# Sequential substitutions in a helical minibinder against pyridoxine/pyridoxamine 5'-phosphate oxidase

The target was pyridoxine/pyridoxamine 5'-phosphate oxidase from Oceanospirillaceae, an enzyme that produces the active form of vitamin B6. The structures and outcomes below are all model predictions; none was measured at the bench.

Target sequence: MVNLGDIRRQYTQGRLDEETAADDPMTQFHAWFEQYRDTEPLEPTIMTVASVDSEGMPWQRVLLLKAYDGDGFVFFTNYESNKGQHFTNTGKASLHFFWMEMERQVEVQGTIEKISREETAEYFHSRPRQSQLGAWASAQSRPLDNRAQLEQAFADVSAQYENEEVPVPDHWGGFRVTPTRMEFWQGGEHRLHDRVEYQPQADGSWKKQRLNP

Starting design, a 66-residue minibinder: SLSERFKTREELLFWALEVFSDNPLVDNDLLFDLAFDDVGDDDDGLDEKFVEIVEVLLRFFLGINV

Structure prediction before any mutation:
Amino acid sequence: MVNLGDIRRQYTQGRLDEETAADDPMTQFHAWFEQYRDTEPLEPTIMTVASVDSEGMPWQRVLLLKAYDGDGFVFFTNYESNKGQHFTNTGKASLHFFWMEMERQVEVQGTIEKISREETAEYFHSRPRQSQLGAWASAQSRPLDNRAQLEQAFADVSAQYENEEVPVPDHWGGFRVTPTRMEFWQGGEHRLHDRVEYQPQADGSWKKQRLNP
Amino acid sequence: SLSERFKTREELLFWALEVFSDNPLVDNDLLFDLAFDDVGDDDDGLDEKFVEIVEVLLRFFLGINV
Repeated sequence: MVNLGDIRRQYTQGRLDEETAADDPMTQFHAWFEQYRDTEPLEPTIMTVASVDSEGMPWQRVLLLKAYDGDGFVFFTNYESNKGQHFTNTGKASLHFFWMEMERQVEVQGTIEKISREETAEYFHSRPRQSQLGAWASAQSRPLDNRAQLEQAFADVSAQYENEEVPVPDHWGGFRVTPTRMEFWQGGEHRLHDRVEYQPQADGSWKKQRLNP
Repeated sequence: SLSERFKTREELLFWALEVFSDNPLVDNDLLFDLAFDDVGDDDDGLDEKFVEIVEVLLRFFLGINV
């Protein structure tokens, strides 16, 4: 048994003050995301996405955030994958952003639903052609027998749509996570971390509350 | 180095999809997005950023140094 409880780190990268944090958590997220991008991370849109299956078991995987605005967070996937089925069946998701270089984390809990086919098509056709063909060729959450089968599927789809616009597969599209709670976490000196929670109110505003570390 | 083993992003992508096929934390959507995110239709070359990210994923999720 390796005991890791004695490893301690000082946190020195900044502070989060609930009095100056934005009133809207998406505005606050945008400010922190832009600060993170300014550190030039290798892949700034990485997030862990959690889903819940029909038996209540949580599942997690790493995905890329593709868009966000005042209405929430968007990513794209195969709707028939395990995660796609979980989202469709439960309407629930959580997102976690771990920005270690800034000693920051953002947690999002929310409802999730498919975006419109028009929005999905706009994004799908904005992608490189090879990405579009890949949406047809790959099977999410399914075992592949070997690499050659995937390569052949890719070649077959490429030939099928040669010289044509690639159609959007019915099984592929976007999801939007609409926040029902967000938390911003800033590592602080002497483990006095700043935590600010946002909860929506009936009037459309957000209640902002400091939490104990 | 993976840049010495593969000539195109598609070659590396297909290899990575197989290597990570049994790892639920490295989703196919992640790998496709990394291979093709922010590239144009005319860019067929192996992107050093994509190589670096796959090498990080190998190290963290499979314990493999390349």

In the starting model, three binder segments met the target. Helix 1 placed F14 against the target's R147, L150, E151 and F154, with L17 on L150, E18 on R147, and E10 hydrogen-bonded to Q130. The following loop and helix 2 ran beside target strands: L25 paired backbone to backbone with V62, D27 and D29 formed salt bridges with K83, and L30 lay on V62, L63 and L64. Farther along, F32 contacted G134 and S138, F36 covered Q130 and S131, and D33 and D37 faced the basic residues K66 and R127. Helix 3 added K49, paired with E43, and E52 and I53, both on L42.

Each trial changed the current lead, meaning the best design up to that point. Where a variant had no reliable modelled placement, its new contacts could not be read, and only the contacts at stake are described.

## Trial 1: L17A + F32I

As a result of L17A + F32I, predicted affinity increased. On helix 1, L17 had packed against the target's L150, and A17 kept only a marginal contact there. On helix 2, I32 still covered G134 and S138 and also reached F154. Binder residues L13 and F36 gained contact with F154 too, and D29 gained a hydrogen bond to S138. The added nonpolar contact around F154 may have outweighed the loss at L150, though the two substitutions were not separated. Both were carried forward.

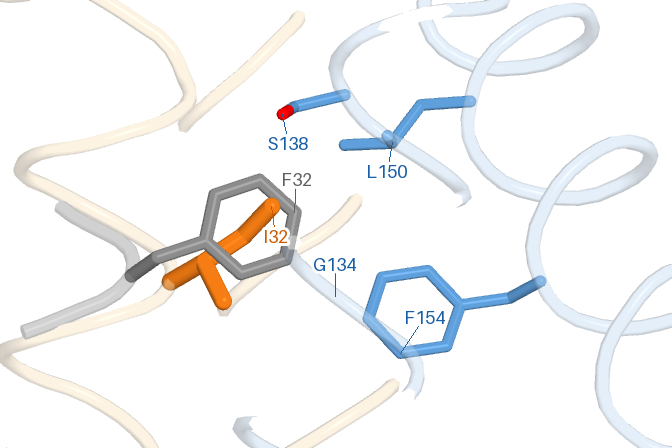
Close-up of F32I with target residues G134, S138, L150 and F154; the old side chain is gray, the new one orange and the target blue. Each close-up shows one of several predicted models, with close polar atoms joined by dashes; the text counts only contacts that most of the models share.

## Trial 2: D41E + E52P + F61K

Mutant D41E + E52P + F61K; predicted target binding diminished. D41, in the loop before helix 3, had only grazed P128, and E41 had no lasting contact. F61, late in helix 3, lost a slight touch on V62 when it became lysine. P52 still packed on L42, so that contact does not explain the result. Proline fits poorly inside a helix, which may have contributed. The current lead was unchanged.

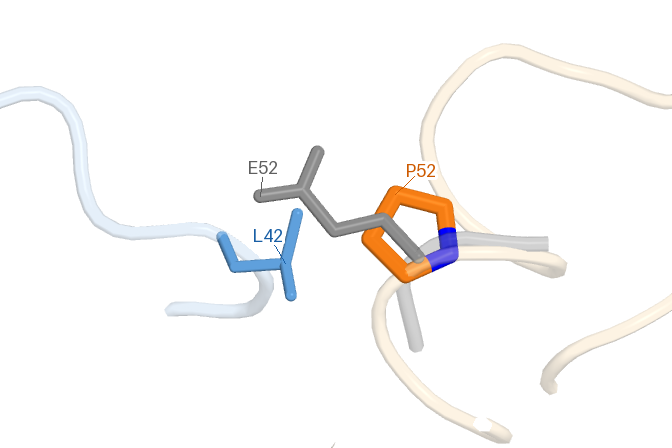
Close-up of E52P beside target residue L42.

## Trial 3: W15Q + F36H

The short version for W15Q + F36H: likely much worse binding. W15 on helix 1 had made only a glancing contact with R147, whereas F36 on helix 2 had packed on Q130, S131 and F154. The model offered no dependable placement for the variant. Histidine is smaller and more polar than phenylalanine, so it may have filled this partly nonpolar site less well, but W15Q could also have contributed. The current lead stayed in place.

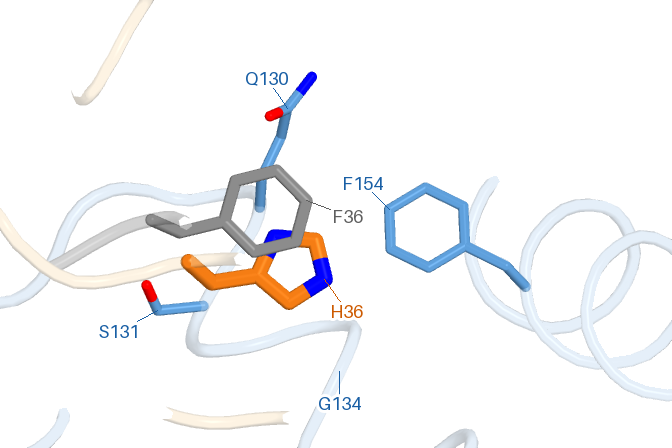
Close-up of F36H with target residues Q130, S131, G134 and F154.

## Trial 4: L13A + F14L

As a result of L13A + F14L, predicted affinity decreased sharply. These neighbors on helix 1 both met the target's F154, and F14 also covered R147, L150 and E151. Both substitutions shortened the side chain, and the binder could no longer be positioned with confidence. Lost nonpolar bulk is a plausible reason, but the pair leaves each residue's share unknown. Neither substitution was kept.

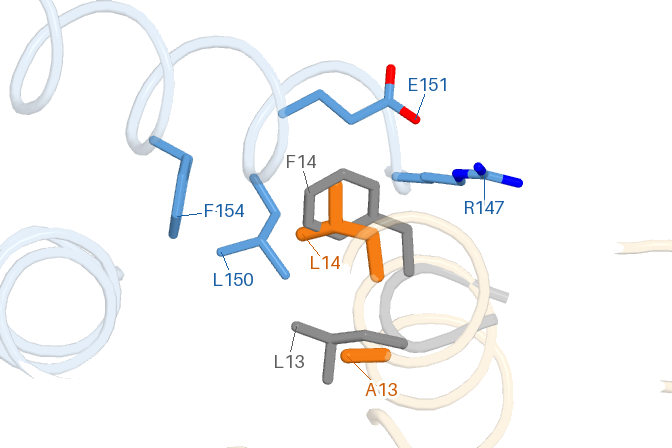
Close-up of L13A and F14L with target residues R147, L150, E151 and F154.

## Trial 5: F14Q + L34M + D41T

Mutant F14Q + L34M + D41T; predicted target binding diminished. Q14 hydrogen-bonded to the backbone of L144, N146 and L150, yet gave up F14's contacts with E151 and F154. On helix 2, M34 kept L64 and added I46. T41 lost the faint touch on P128. Elsewhere, L13 and I32 came away from F154, and D29 lost its hydrogen bond to S138. The new polar contacts perhaps did not repay the lost nonpolar ones around F154. The current lead was retained.

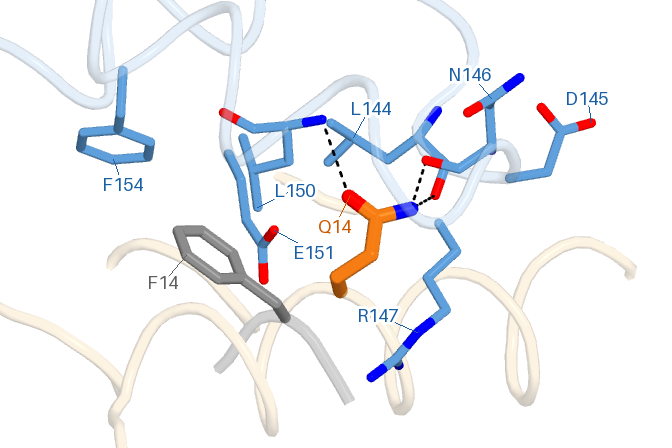
Close-up of F14Q with target residues L144, D145, N146, R147, L150, E151 and F154.

## Trial 6: A17H + P24W + E52Y

The short version for A17H + P24W + E52Y: likely much worse binding. A17 had made a marginal contact with L150, P24 in the first loop had brushed Q60 and R61, and E52 on helix 3 had packed on L42. All three substitutions introduced a larger, ring-bearing side chain, and the modelled complex lost its reliable arrangement. Crowding is a possible cause, but no single position can be blamed. The current lead did not change.

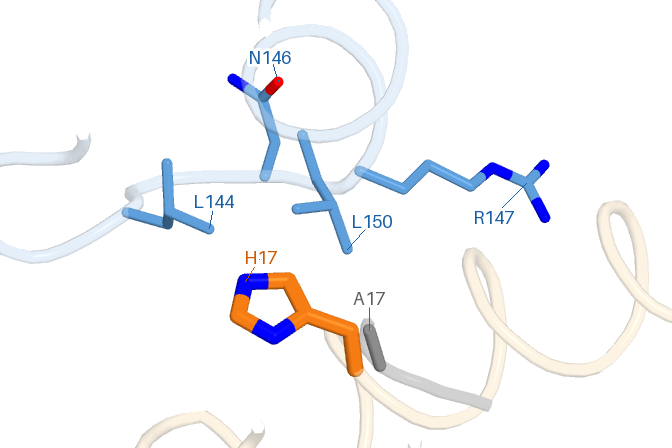
Close-up of A17H with target residues L144, N146, R147 and L150.

## Trial 7: E10Y + L25K + K49R

As a result of E10Y + L25K + K49R, predicted affinity held. Y10 exchanged a hydrogen bond to Q130 for packing on F154. K25 lay on Q60 and R61 and preserved the backbone pairing with V62. R49 maintained the salt bridge to E43, as expected when one positive side chain replaces another, and L34 gained contact with E43. With no predicted advantage, the trio was not adopted.

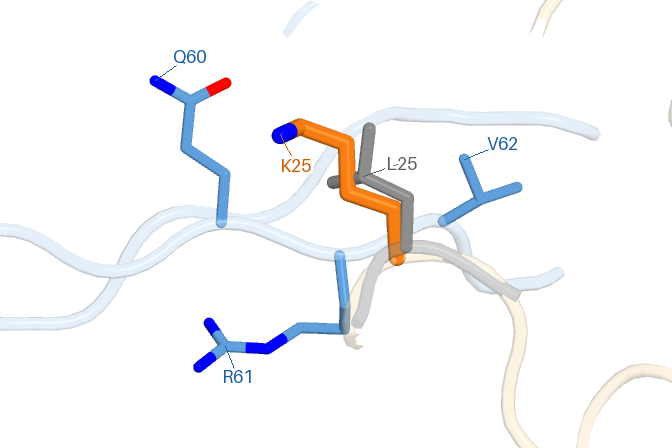
Close-up of L25K with target residues Q60, R61 and V62.

## Trial 8: F14I + D29G

Mutant F14I + D29G; predicted target binding preserved. I14 kept R147 and E151 but no longer packed on L150 or F154. G29, at the start of helix 2, had no side chain with which to replace D29's hydrogen bond to S138. D37 gained packing on R127, which may have offset some of the loss. The contacts alone would have suggested a weaker variant, so they do not fully explain this result. The current lead was kept.

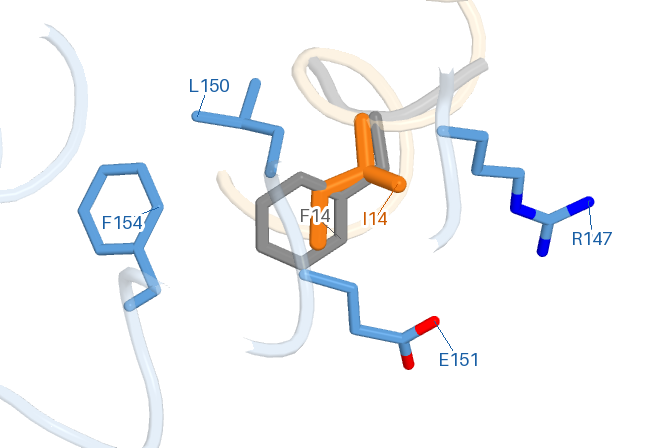
Close-up of F14I with target residues R147, L150, E151 and F154.

## Trial 9: L13F + F36Q

The short version for L13F + F36Q: likely much worse binding. L13 had packed on F154, and F36 had covered Q130, S131 and F154. The variant had no trustworthy placement. Glutamine removed an aromatic, nonpolar side chain at position 36, while phenylalanine added bulk at position 13; either could have been harmful. The current lead remained as before.

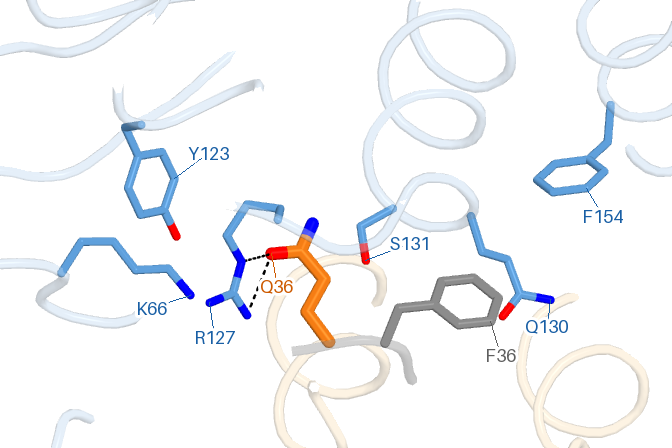
Close-up of F36Q with target residues K66, Y123, R127, Q130, S131 and F154.

## Trial 10: D33T + F36N + D37E

As a result of D33T + F36N + D37E, predicted affinity decreased sharply. D33 and D37 had both formed salt bridges with the target's K66 and R127, and F36 had contacted Q130, S131 and F154. No confident arrangement remained. D33T removed a negative charge facing two basic residues and F36N removed nonpolar bulk, so either loss may have mattered; D37E at least conserved charge. None of the three was carried forward.

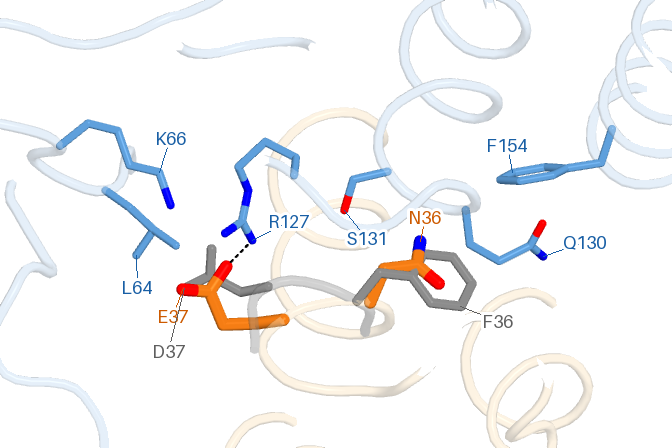
Close-up of F36N and D37E with target residues L64, K66, R127, Q130, S131 and F154.

## Trial 11: D29E + V39A + L57F

Mutant D29E + V39A + L57F; predicted target binding enhanced. E29 replaced D29's hydrogen bond to S138 with one to T77 and another to the backbone of N78, and formed a salt bridge with K83. A39 touched P128 as faintly as V39 had. On helix 3, F57 packed on I46, where L57 had made no steady contact. The longer acid at 29 and the larger nonpolar side chain at 57 are both plausible contributors. All three substitutions entered the current lead.

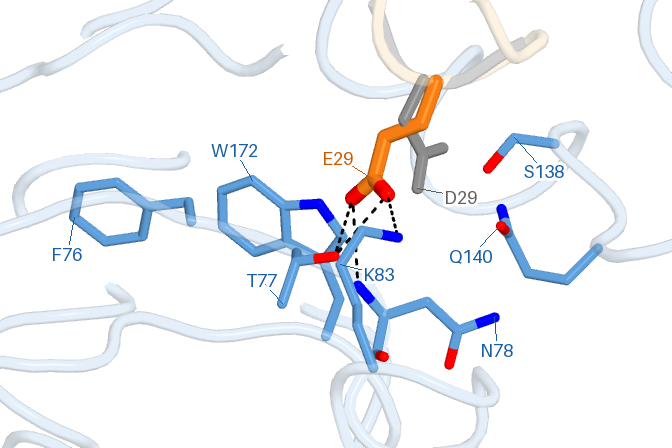
Close-up of D29E with target residues F76, T77, N78, K83, S138, Q140 and W172.

## Trial 12: L25Q + D33S + F60Q

The short version for L25Q + D33S + F60Q: likely better binding. Q25 hydrogen-bonded to the backbone of Q60 while the backbone pairing with V62 persisted. S33 gave up the salt bridge with K66 but hydrogen-bonded to R127, and D37 gained a hydrogen bond to S131. Position 60, on helix 3, had no steady target contact before or after. The new polar contacts may have compensated for the lost charge pair, though the contributions were not isolated. All three substitutions were retained.

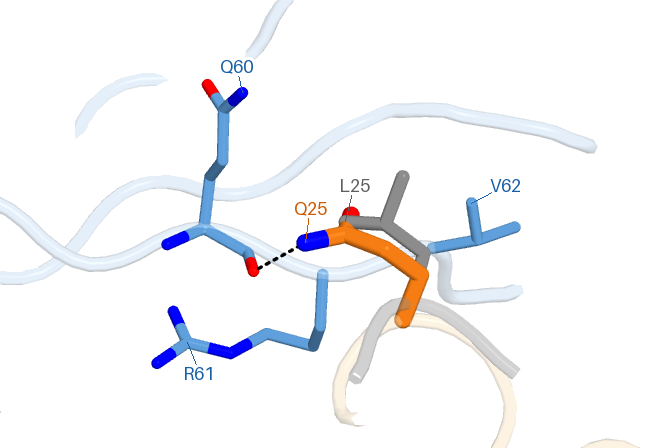
Close-up of L25Q with target residues Q60, R61 and V62.

## Trial 13: F14T + L30M + I53S

As a result of F14T + L30M + I53S, predicted affinity decreased sharply. The substitutions affected three separate nonpolar contacts: F14 on R147, L150, E151 and F154; L30 on V62 and L64; and I53 on L42. The model gave no credible placement. Threonine and serine are smaller and more polar than the residues they replaced, which may have weakened packing at both ends of the interface. The current lead was unaltered.

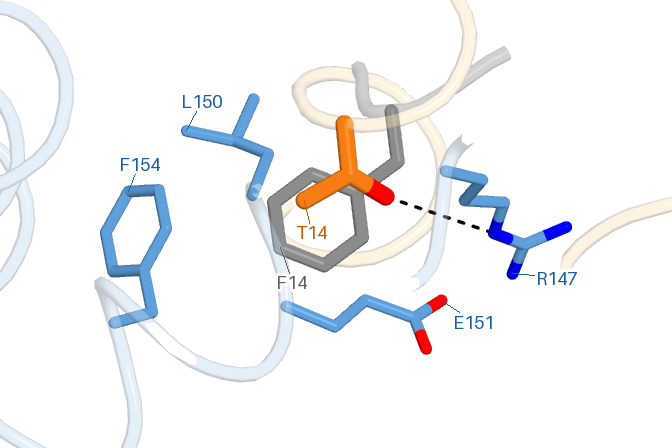
Close-up of F14T with target residues R147, L150, E151 and F154.

## Trial 14: D27L + D41Q + I53L

Mutant D27L + D41Q + I53L; predicted target binding strongly diminished. D27, in the first loop, had formed a salt bridge with K83, D41 had lightly touched R129, and I53 had packed on L42. The complex could not be placed reliably. Leucine cannot replace the charge pairing at 27, which offers one possible reason, although the other changes were present too. The current lead stood.

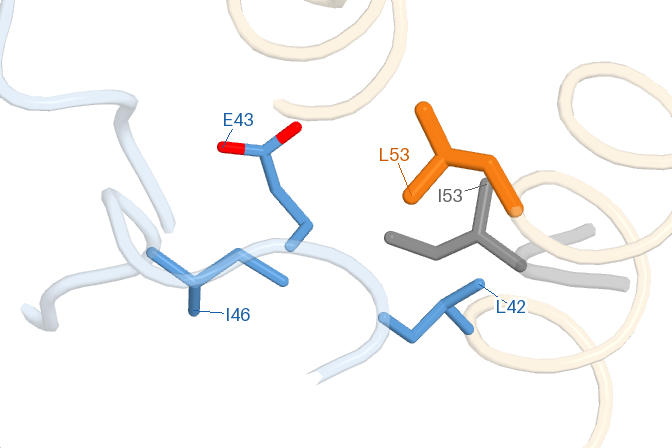
Close-up of I53L, laid onto the earlier design's pose, with target residues L42, E43 and I46.

## Trial 15: Q25M + E52R

The short version for Q25M + E52R: likely better binding. M25 exchanged the side-chain hydrogen bond to Q60's backbone for packing on Q60, R61 and V62, with the backbone pairing to V62 intact. R52 packed on L42, just as E52 had. The broader contact of M25 may have helped, but the separate effect of E52R is unknown. Both substitutions joined the current lead.

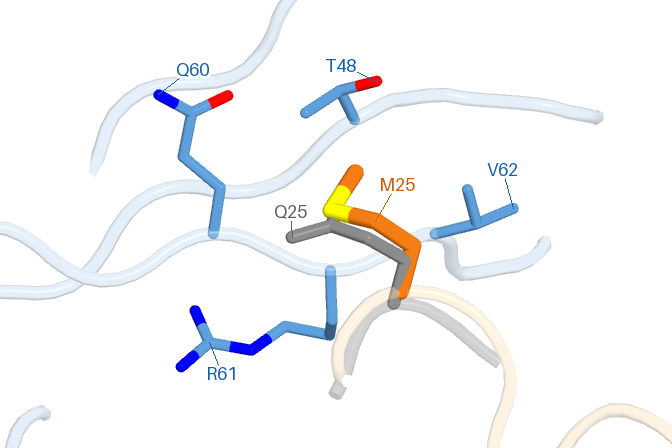
Close-up of Q25M with target residues T48, Q60, R61 and V62.

## Trial 16: E10S + M25Q + V56A

As a result of E10S + M25Q + V56A, predicted affinity held. S10 only brushed Q130, losing E10's hydrogen bond. Q25 restored the hydrogen bond to Q60's backbone in place of methionine's packing, and A56 lost a slight touch on L42. The exchange at 25 may have been nearly even, with the other two contacts contributing little. The current lead was not replaced.

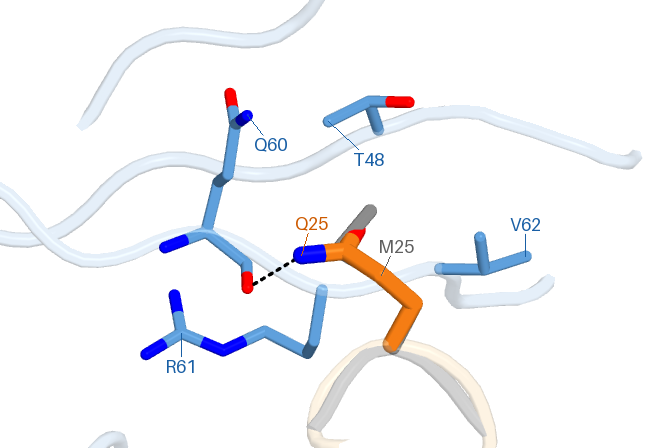
Close-up of M25Q with target residues T48, Q60, R61 and V62.

## Trial 17: E10S + M25Q + N65D

Mutant E10S + M25Q + N65D; predicted target binding preserved. S10 again made only light contact with Q130. Q25 hydrogen-bonded to Q60's backbone, packed on Q60 and kept its backbone pairing with V62. Position 65, near the chain end, had no steady target contact with either residue. K49 lost its packing on E43, without an evident predicted penalty. The current lead again stayed as it was.

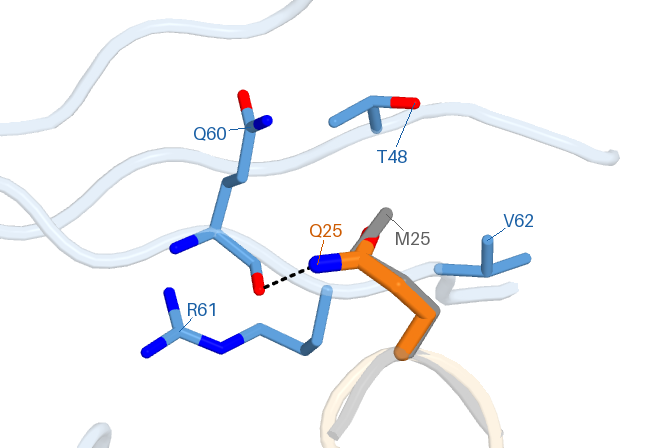
Close-up of M25Q with target residues T48, Q60, R61 and V62.

## Final design and what this target wants

The best design was the lead established in trial 15. It carried L17A, L25M, D29E, F32I, D33S, V39A, E52R, L57F and F60Q, and its predicted binding was far better than that of the starting design.

Final design: SLSERFKTREELLFWAAEVFSDNPMVDNELLISLAFDDAGDDDDGLDEKFVRIVEVFLRQFLGINV

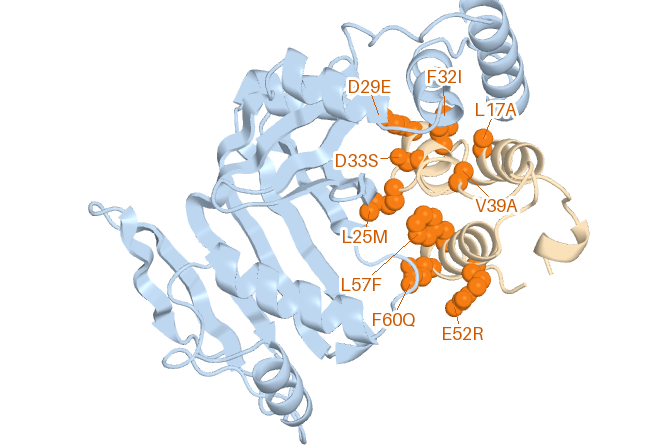
The whole final complex, with the target pale blue, the binder pale orange and side chains that differ from the start shown as orange spheres.

The predictions favor a nonpolar anchor around the target's F154, supplied by L13, F14, I32 and F36. Position 36 looks the most demanding: histidine, glutamine and asparagine each appeared in a much weaker predicted variant, though always with other substitutions. Position 14 favors nonpolar bulk but not strictly an aromatic ring, since isoleucine was tolerated while glutamine and threonine accompanied losses. Leucine did too, but alongside L13A.

Acidic side chains suit the basic patches. D27 and E29 face K83, and D37 faces K66 and R127. Serine was accepted at 33, so a charge there is not essential. Glycine at 29 was also tolerated in one earlier background, so glutamate there is favorable rather than required.

At position 25, leucine, lysine, glutamine and methionine all kept the backbone pairing with V62, and none stood out clearly. Position 10 was similarly permissive. On helix 3, a positive residue at 49 suits E43, I53 suits L42, and F57 adds contact with I46. Arginine is favored at 52, though its benefit was never isolated.

The predictions advise against polar replacements at 36, small or polar ones at 14, and the loss of charge at 27. They also caution against proline or tyrosine at 52. Because substitutions were always tested in groups, these are preferences to test, not established rules.